User: The target is a bacterial SDR family oxidoreductase.

Target sequence: MIGFTRALALELAPQQITVNAICPGWVDTEMAEQGMRAGAAASDMTFEEFREGALGRVPIKRIIQPEEVADLVAFLASPAAAAITGQTYNICGGQSMD

Starting minibinder: ENTYLFEDENGSPVLLFLRSGGEPIIVIAVRRERPVDTVRVRDPDGRVIEADVREAVARLLRQ

This is the structural model for those sequences.
Amino acid sequence: MIGFTRALALELAPQQITVNAICPGWVDTEMAEQGMRAGAAASDMTFEEFREGALGRVPIKRIIQPEEVADLVAFLASPAAAAITGQTYNICGGQSMD
Amino acid sequence: ENTYLFEDENGSPVLLFLRSGGEPIIVIAVRRERPVDTVRVRDPDGRVIEADVREAVARLLRQ
């Protein structure tokens, strides 16, 4: 997806289209909760123990809210981001630093 | 592998939102020629979301 983002950004720039990628970490959704419950069961842990372990690997020590990702998308879609294209943004509380 | 096309009031595309099912990577393609306040996008259930970009994305992500 990252290489696709760069290629598409170069191709579409003359048409006044920007293309960027966002890589979220753990986002507070029903899907992530179901994934954590399955992980806890597989590891013979409580849900709380598994969640604490997963989020303990995140430097800011919390789950990302869907609204935080939506805010980044809205910024990248806004006129303020018109010069930003071909880029990839981790929004992960510091879990990944590329 | 979900693709969401955000349209303005006239049905013209203004933002493409690609969501990978395998990795949590979101690709955003934005048409710069047309500033928009309100967008329309169809959710996975076939319902139309009509909202600003932030709200529309937040609602899609919760699904």

Expert: Every structure and every effect on binding described here comes from computation, with nothing measured experimentally.

User: What happens with methionine in place of the binder's Pro24 and Arg32, and histidine in place of Val57?

Expert: Predicted affinity is far lower, and no reliable complex emerges. Arg32 normally hydrogen-bonds to the target's Thr18 and the backbone around Ala77, while Val57 rests against target Ala70 and Val73. Losing either could plausibly unseat the binder.

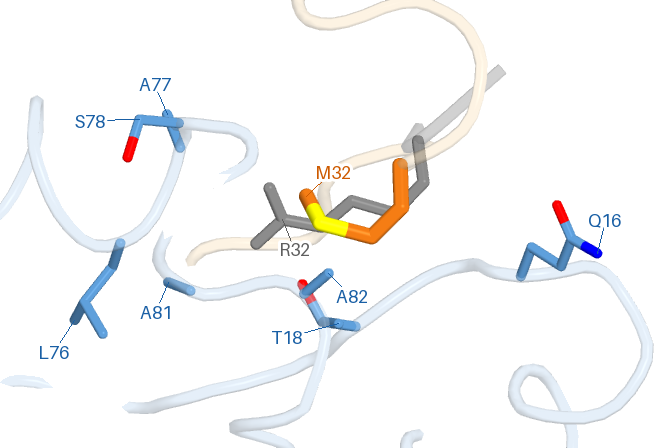
Methionine (orange) in place of Arg32 (gray), with target residues in blue, including Gln16, Thr18 and Ala82. Dashes in these pictures mark polar contacts in a single prediction; some don't hold up in repeat predictions, and the text doesn't count them.

User: How about isoleucine in place of Val27, glutamine in place of Arg32 and leucine in place of Val53?

Expert: Predicted binding is about the same, so the start remains the working design. Gln32 keeps the backbone pairing with target Gln16 but loses most of arginine's other hydrogen bonds. Ile27 reaches target Met1 and Phe4, which may compensate, and Leu53 moves from target Ala74 to Val73.

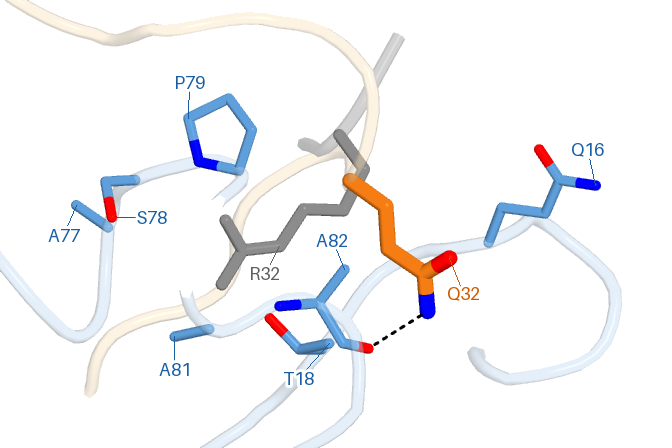
Glutamine in place of Arg32, near target Gln16, Thr18 and Ala82.

User: And valine in place of Leu15, leucine in place of Arg54 and phenylalanine in place of Gln63?

Expert: This mutant is expected to be a much weaker binder. It cannot be placed with confidence. Leu15 and Gln63 only graze the target, so the likelier cause is removing Arg54's salt bridge to target Asp71.

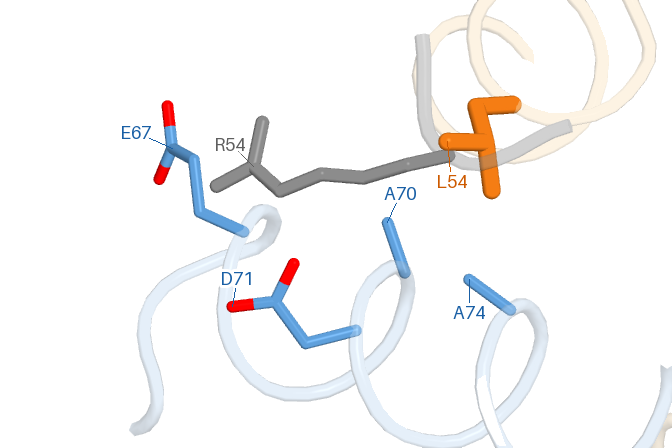
Leucine in place of Arg54, near target Glu67, Ala70 and Asp71.

User: What about leucine in place of Ser20, Ile25 and Val57, with tyrosine in place of Arg62?

Expert: These are predicted to weaken binding greatly. Leu25 keeps the old contacts and Leu20 finds no steady partner. Tyr62 gives up the salt bridge to target Glu67, and both Leu57 and binder Arg54 lose target Ala70, suggesting a loosened binder helix.

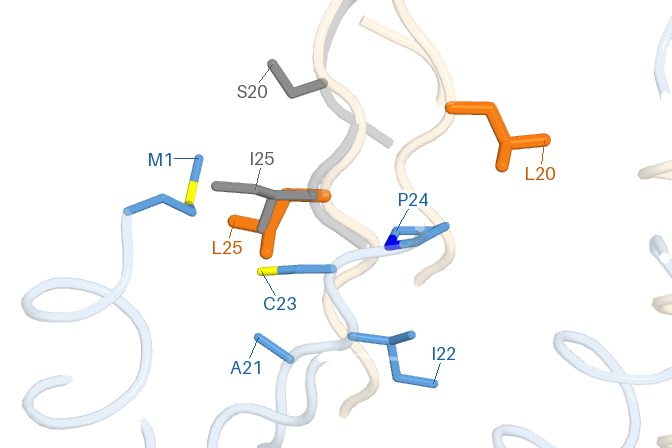
Leucine in place of Ile25 and Ser20, with target Met1 and Cys23.

User: Suppose valine goes in place of Ile25, glutamate in place of Arg32 and asparagine in place of Val57?

Expert: That is expected to hurt badly, and there is no dependable bound structure. Glutamate cannot donate arginine's hydrogen bonds to the target backbone, and polar asparagine probably suits the target's nonpolar Ala70 and Val73 poorly.

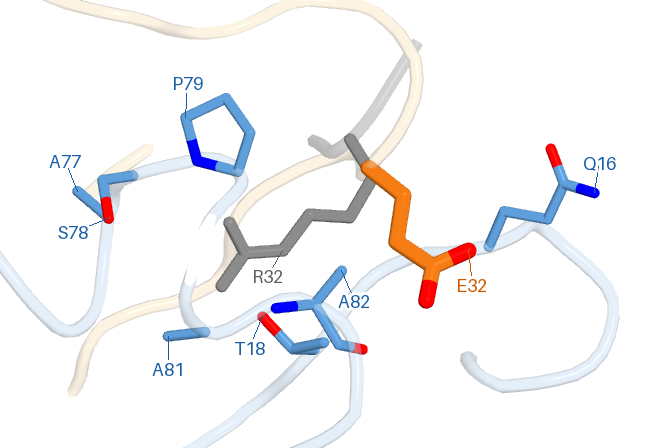
Glutamate in place of Arg32, near target Gln16, Thr18 and Ser78.

User: What of lysine in place of Ile26, serine in place of Val27, asparagine in place of Glu33 and phenylalanine in place of Leu61?

Expert: Predicted affinity drops sharply. The binder's edge strand slips by a residue: Ser27 and Ala29 take over the backbone pairing with target Ile22 and Asn20, and Val30 loses its bond to target Thr18. Phe61 additionally reaches target Val27 and Thr29, without rescuing the mutant.

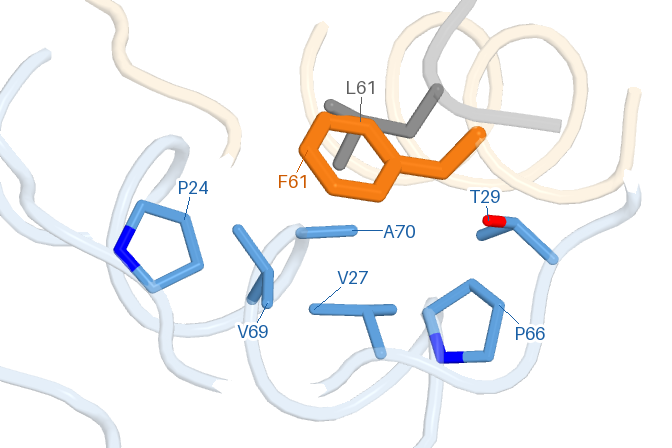
Phenylalanine in place of Leu61, among target Val27, Thr29, Pro66 and Val69.

User: And asparagine in place of Leu15, histidine in place of Phe17, glycine in place of Ile28 and methionine in place of Arg32?

Expert: Much weaker binding is predicted. The binder shifts, Gly28 loses the pairing with target Asn20 and the contact with Val73, and Met32 has no lasting partner. Glycine's flexibility may undermine the strand, while the polar replacements thin its hydrophobic surroundings.

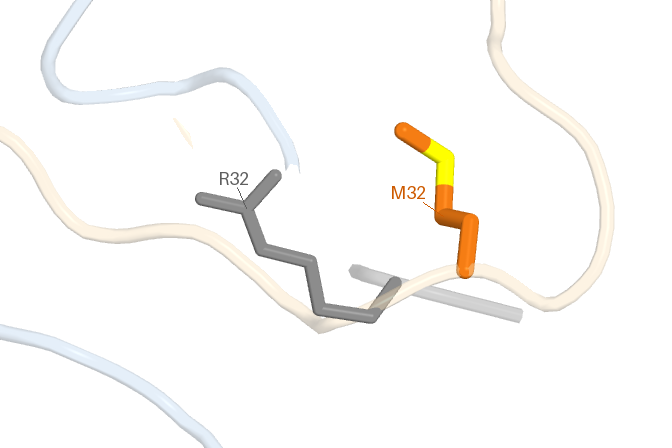
Methionine in place of Arg32, with the old binder overlaid on the new pose and no target residue near enough to draw.

User: How does valine in place of Leu15 fare, with leucine in place of Ile28 and arginine in place of Glu33?

Expert: The combination is expected to hurt a great deal. Yet Leu28 keeps its bond to target Asn20 and adds target Leu76 and Ala77, while Arg33 still meets target Gln16. The contacts do not explain this result.

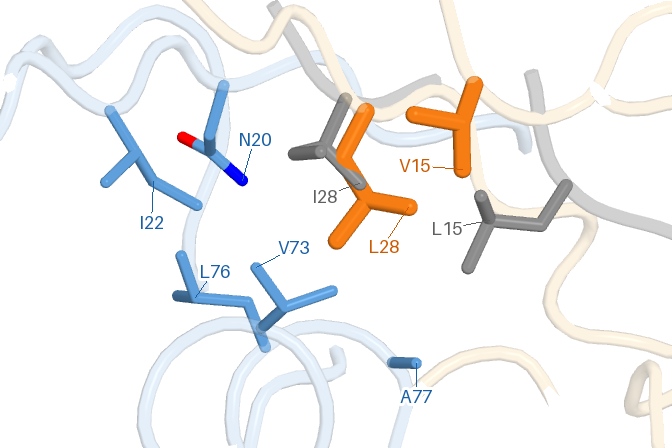
Leucine in place of Ile28 and valine in place of Leu15, with target Asn20, Val73 and Ala77.

User: What about isoleucine in place of Val30, glutamine in place of Arg32 and leucine in place of Val53?

Expert: Predicted affinity hardly moves, and the working design stays. Ile30 meets target Thr18 and Ala77 as valine does, and Leu53 turns to target Val73. Gln32 retains only the backbone pairing among its hydrogen bonds, so arginine's others seem dispensable in this combination.

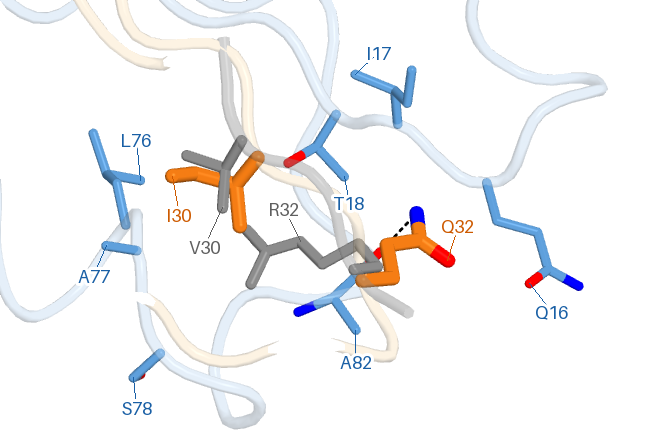
Glutamine in place of Arg32 and isoleucine in place of Val30, near target Gln16, Thr18 and Ala77.

User: And proline in place of both Ile25 and Glu33, with arginine in place of Glu50?

Expert: These are predicted to strengthen binding, and the mutant becomes the working design. Pro33 trades target Gln16 for Thr18 and Ala82, and binder Pro35 reaches target Pro79, although Arg32 loses some bonds. Pro25 keeps target Met1, and Arg50 has no steady contact. The prolines may stiffen the loops flanking the strand, but no mutation can be credited alone.

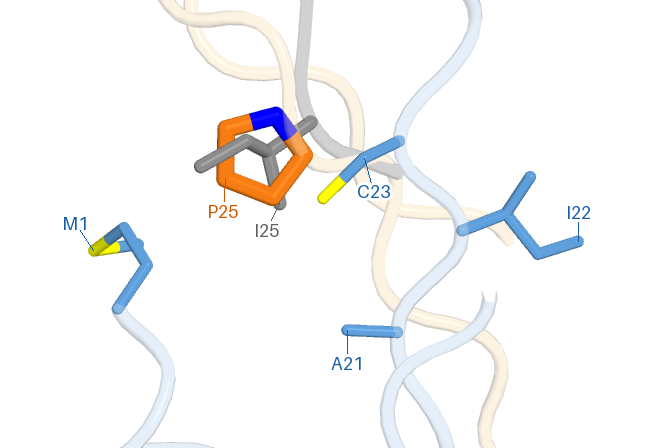
Proline in place of Ile25, near target Met1 and Cys23.

User: From there, what about isoleucine in place of Val27 and Val30, histidine in place of Ala29 and leucine in place of Ala58?

Expert: Predicted affinity is lower. The strand slides, pairing Ile27 with target Ile22 and His29 with target Asn20, while Leu58 spreads over target Pro66, Glu67 and Ala70. Histidine's polar ring lies against the target's nonpolar Val73, Leu76 and Ala77, possibly a poor match.

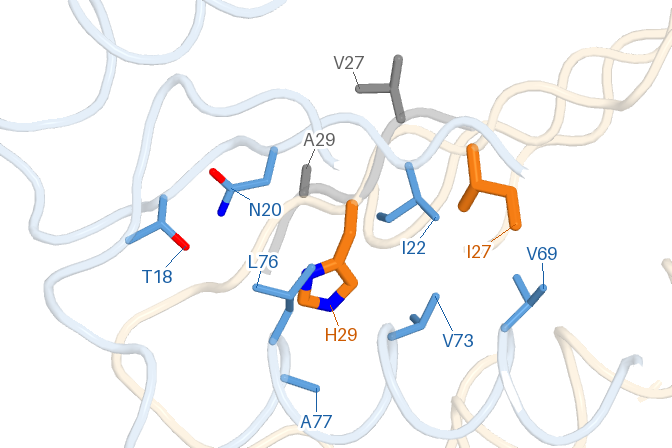
Histidine in place of Ala29 and isoleucine in place of Val27, near target Asn20, Ile22 and Val73.

User: What of proline in place of Glu9, glutamine in place of Arg32, arginine in place of Pro44 and isoleucine in place of Val53?

Expert: This is expected to be a weaker binder. Gln32 takes up target Thr18 and Ala82 as Pro33 loses them, perhaps an unfavorable exchange. Ile53 keeps target Ala74, and Pro9 and Arg44 make no consistent contact.

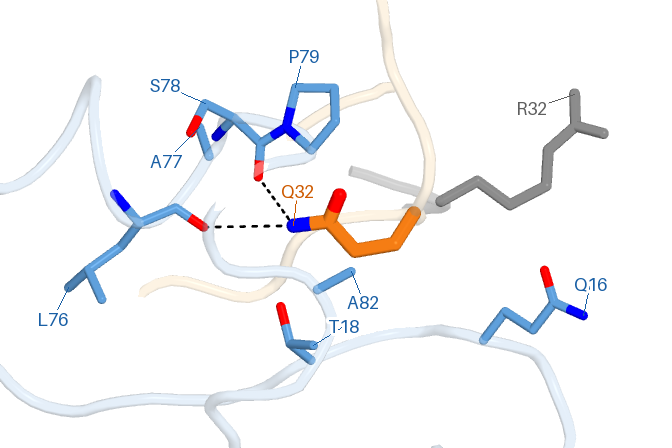
Glutamine in place of Arg32, near target Thr18, Ser78 and Ala82.

User: And tryptophan in place of Ile28 and Ala29, leucine in place of Val30 and phenylalanine in place of Val57?

Expert: Together they are expected to hurt. Trp28 finds target Met1 and Phe4, and Trp29 finds target Val19, Asn20 and Leu76, but the backbone bonds to target Gln16, Thr18 and Asn20 disappear. The bulky rings probably pry the strands apart.

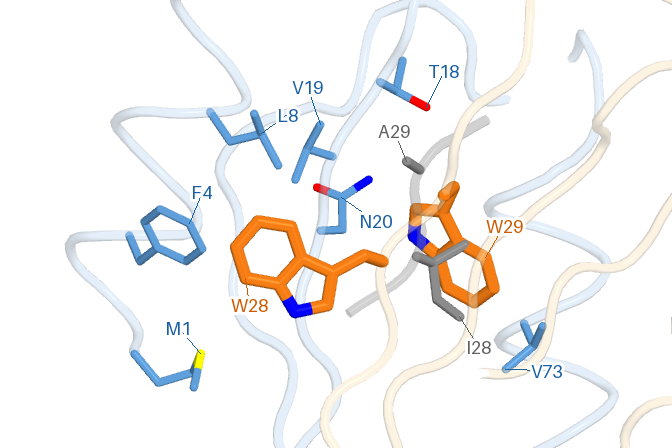
Tryptophan in place of Ile28 and Ala29, near target Met1, Phe4 and Asn20.

User: How about arginine in place of Ser20, isoleucine in place of Val27 and Val30, and leucine in place of Ala58?

Expert: Predicted affinity is higher, making this the working design. The strand slides so that binder Ile27, Ala29 and Arg31 pair with target Ile22, Asn20 and Thr18. Ile27 also nestles against target Val73, and Leu58 covers target Pro66, Glu67 and Ala70. The earlier His29 mutant shares the isoleucines and leucine. Since Arg20 has no steady partner, keeping Ala29 small is the likelier difference.

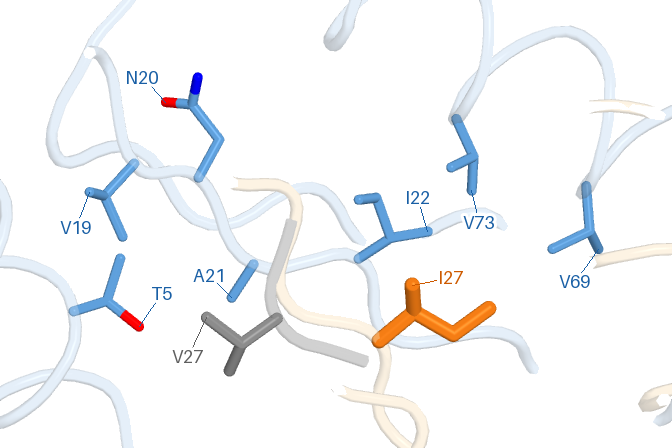
Isoleucine in place of Val27, near target Ile22 and Val73.

User: What follows from aspartate in place of Ala29, leucine in place of Arg31 and serine in place of Asp45?

Expert: Binding is predicted to weaken severely. Leu31 keeps the strand pairing but loses arginine's bonds to the backbone of target Gln16 and Ser78. Asp29 gains a hydrogen bond, yet sets a charge against target Leu76 and Ala77, which is probably costly. Ser45 stays off the interface.

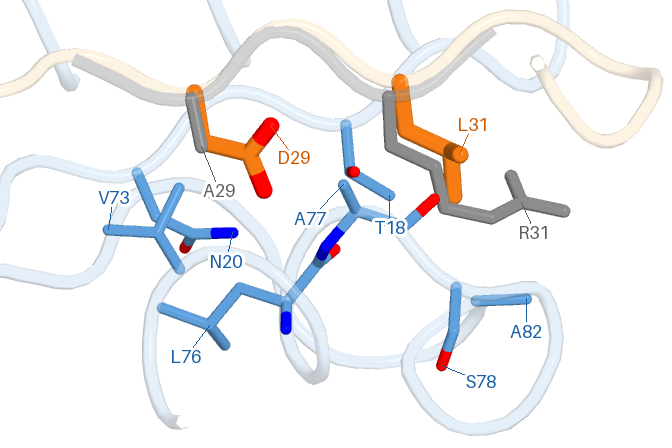
Leucine in place of Arg31 and aspartate in place of Ala29, near target Thr18, Leu76 and Ala77.

User: And valine in place of Ile26, glutamine in place of Arg32 and alanine in place of Val41?

Expert: The mutant's predicted affinity is lower. Val26 keeps target Cys23 but loses Met1, and binder Ile28 loses target Phe4. Gln32 only brushes the target, and any effect of Ala41 is presumably through the binder's fold.

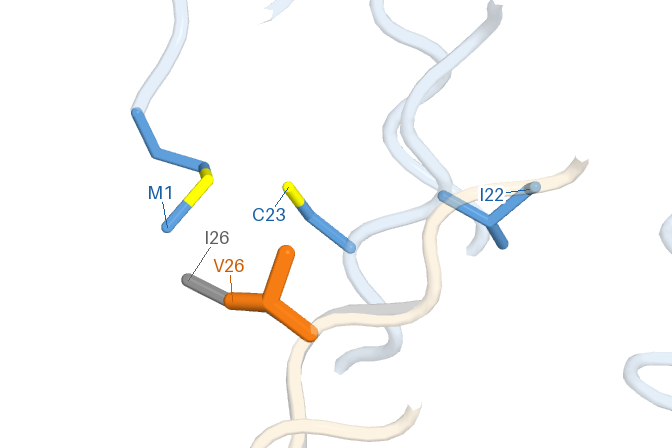
Valine in place of Ile26, near target Met1, Ile22 and Cys23.

User: What if valine in place of Ile26 comes with glutamate in place of Thr3 and leucine in place of Val53?

Expert: Predicted binding is essentially unchanged, so the working design stands. Val26 now holds both target Met1 and Cys23, Leu53 meets target Val73, and Glu3 has no partner. Valine therefore seems tolerable here, depending on the accompanying mutations.

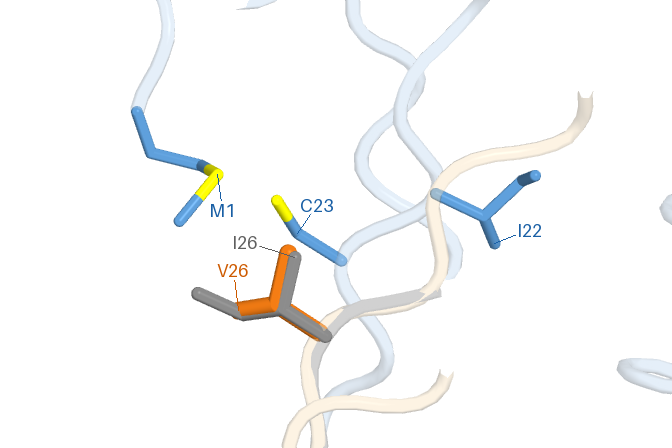
Valine in place of Ile26, beside target Met1 and Cys23.

User: How about tryptophan in place of Ile27, tyrosine in place of Arg31 and Arg62, and valine in place of Pro33?

Expert: A far weaker binder is expected. Trp27 and Tyr31 lose their backbone pairing with target Ile22 and Thr18, and Tyr62 exchanges the salt bridge to target Glu67 for a hydrogen bond. Broader side-chain contact, including Val33's, apparently cannot make up for this.

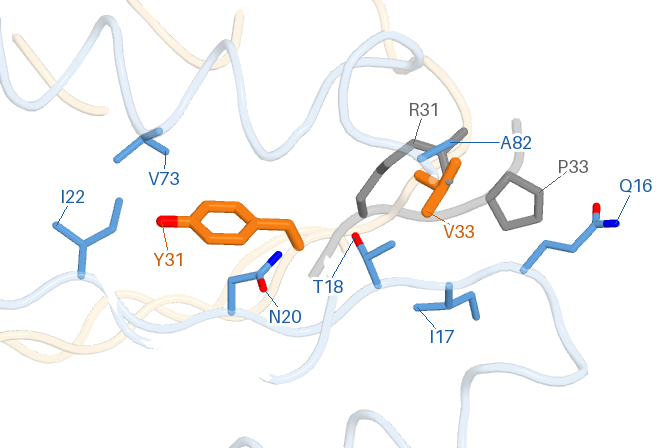
Tyrosine in place of Arg31 and valine in place of Pro33, near target Thr18, Asn20 and Ala82.

User: And tryptophan in place of Arg19, valine in place of Arg32 and phenylalanine in place of Leu61?

Expert: Predicted affinity is much lower. Trp19 gains target Thr29 and Met31, Phe61 gains target Val27 and Thr29, and Val32 remains peripheral. Binder Ile28 loses target Phe4, but the contacts give no clear reason for so large a drop.

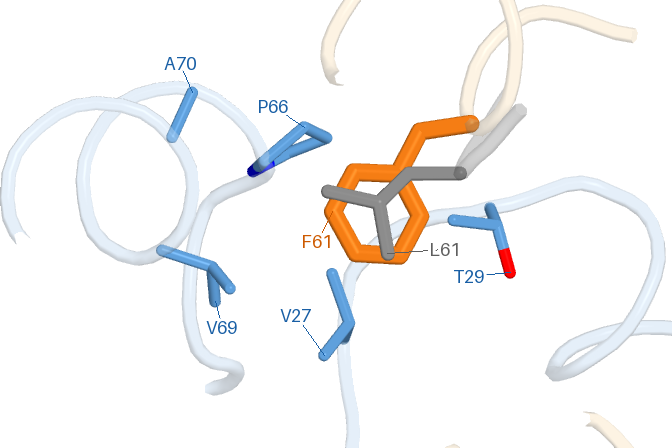
Phenylalanine in place of Leu61, near target Val27, Thr29 and Pro66.

User: Which design comes out best overall?

Expert: The working design carrying Arg20, Pro25, Ile27, Ile30, Pro33, Arg50 and Leu58. It is predicted to bind far more strongly than the start, with a confidently modelled interface.

Its sequence: ENTYLFEDENGSPVLLFLRRGGEPPIIIAIRRPRPVDTVRVRDPDGRVIRADVREAVLRLLRQ

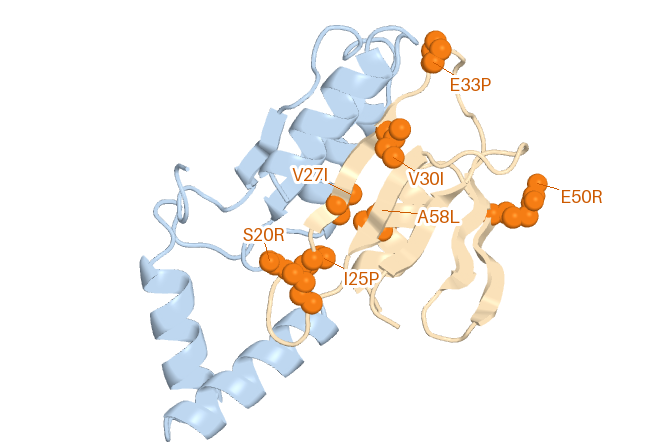
The final complex, with the target pale blue, the binder pale orange and side chains that differ from the start as orange spheres.

User: What does this target want from a binder?

Expert: The predictions favor an edge strand whose backbone pairs with target Thr18, Asn20 and Ile22. Along that binder strand, they favor branched aliphatic residues at 26 and 28 against target Met1, Phe4 and Cys23, isoleucine at 27 toward target Val73, a small alanine at 29, and arginine at 31 to bond with the target's loop backbone. Prolines at 25 and 33 suit the flanking loops.

On the binder helix, they favor aliphatic Val57, Leu58 and Leu61 over target Pro66, Val69, Ala70 and Val73, with binder Arg54 and Arg62 forming salt bridges to target Asp71 and Glu67.

Because the mutations come in groups, single-position lessons remain inferences. Still, the predictions disfavor glycine or bulky aromatics in the pairing strand, larger or charged residues at binder position 29, polar residues at 57, phenylalanine at 61, and the loss of either salt bridge.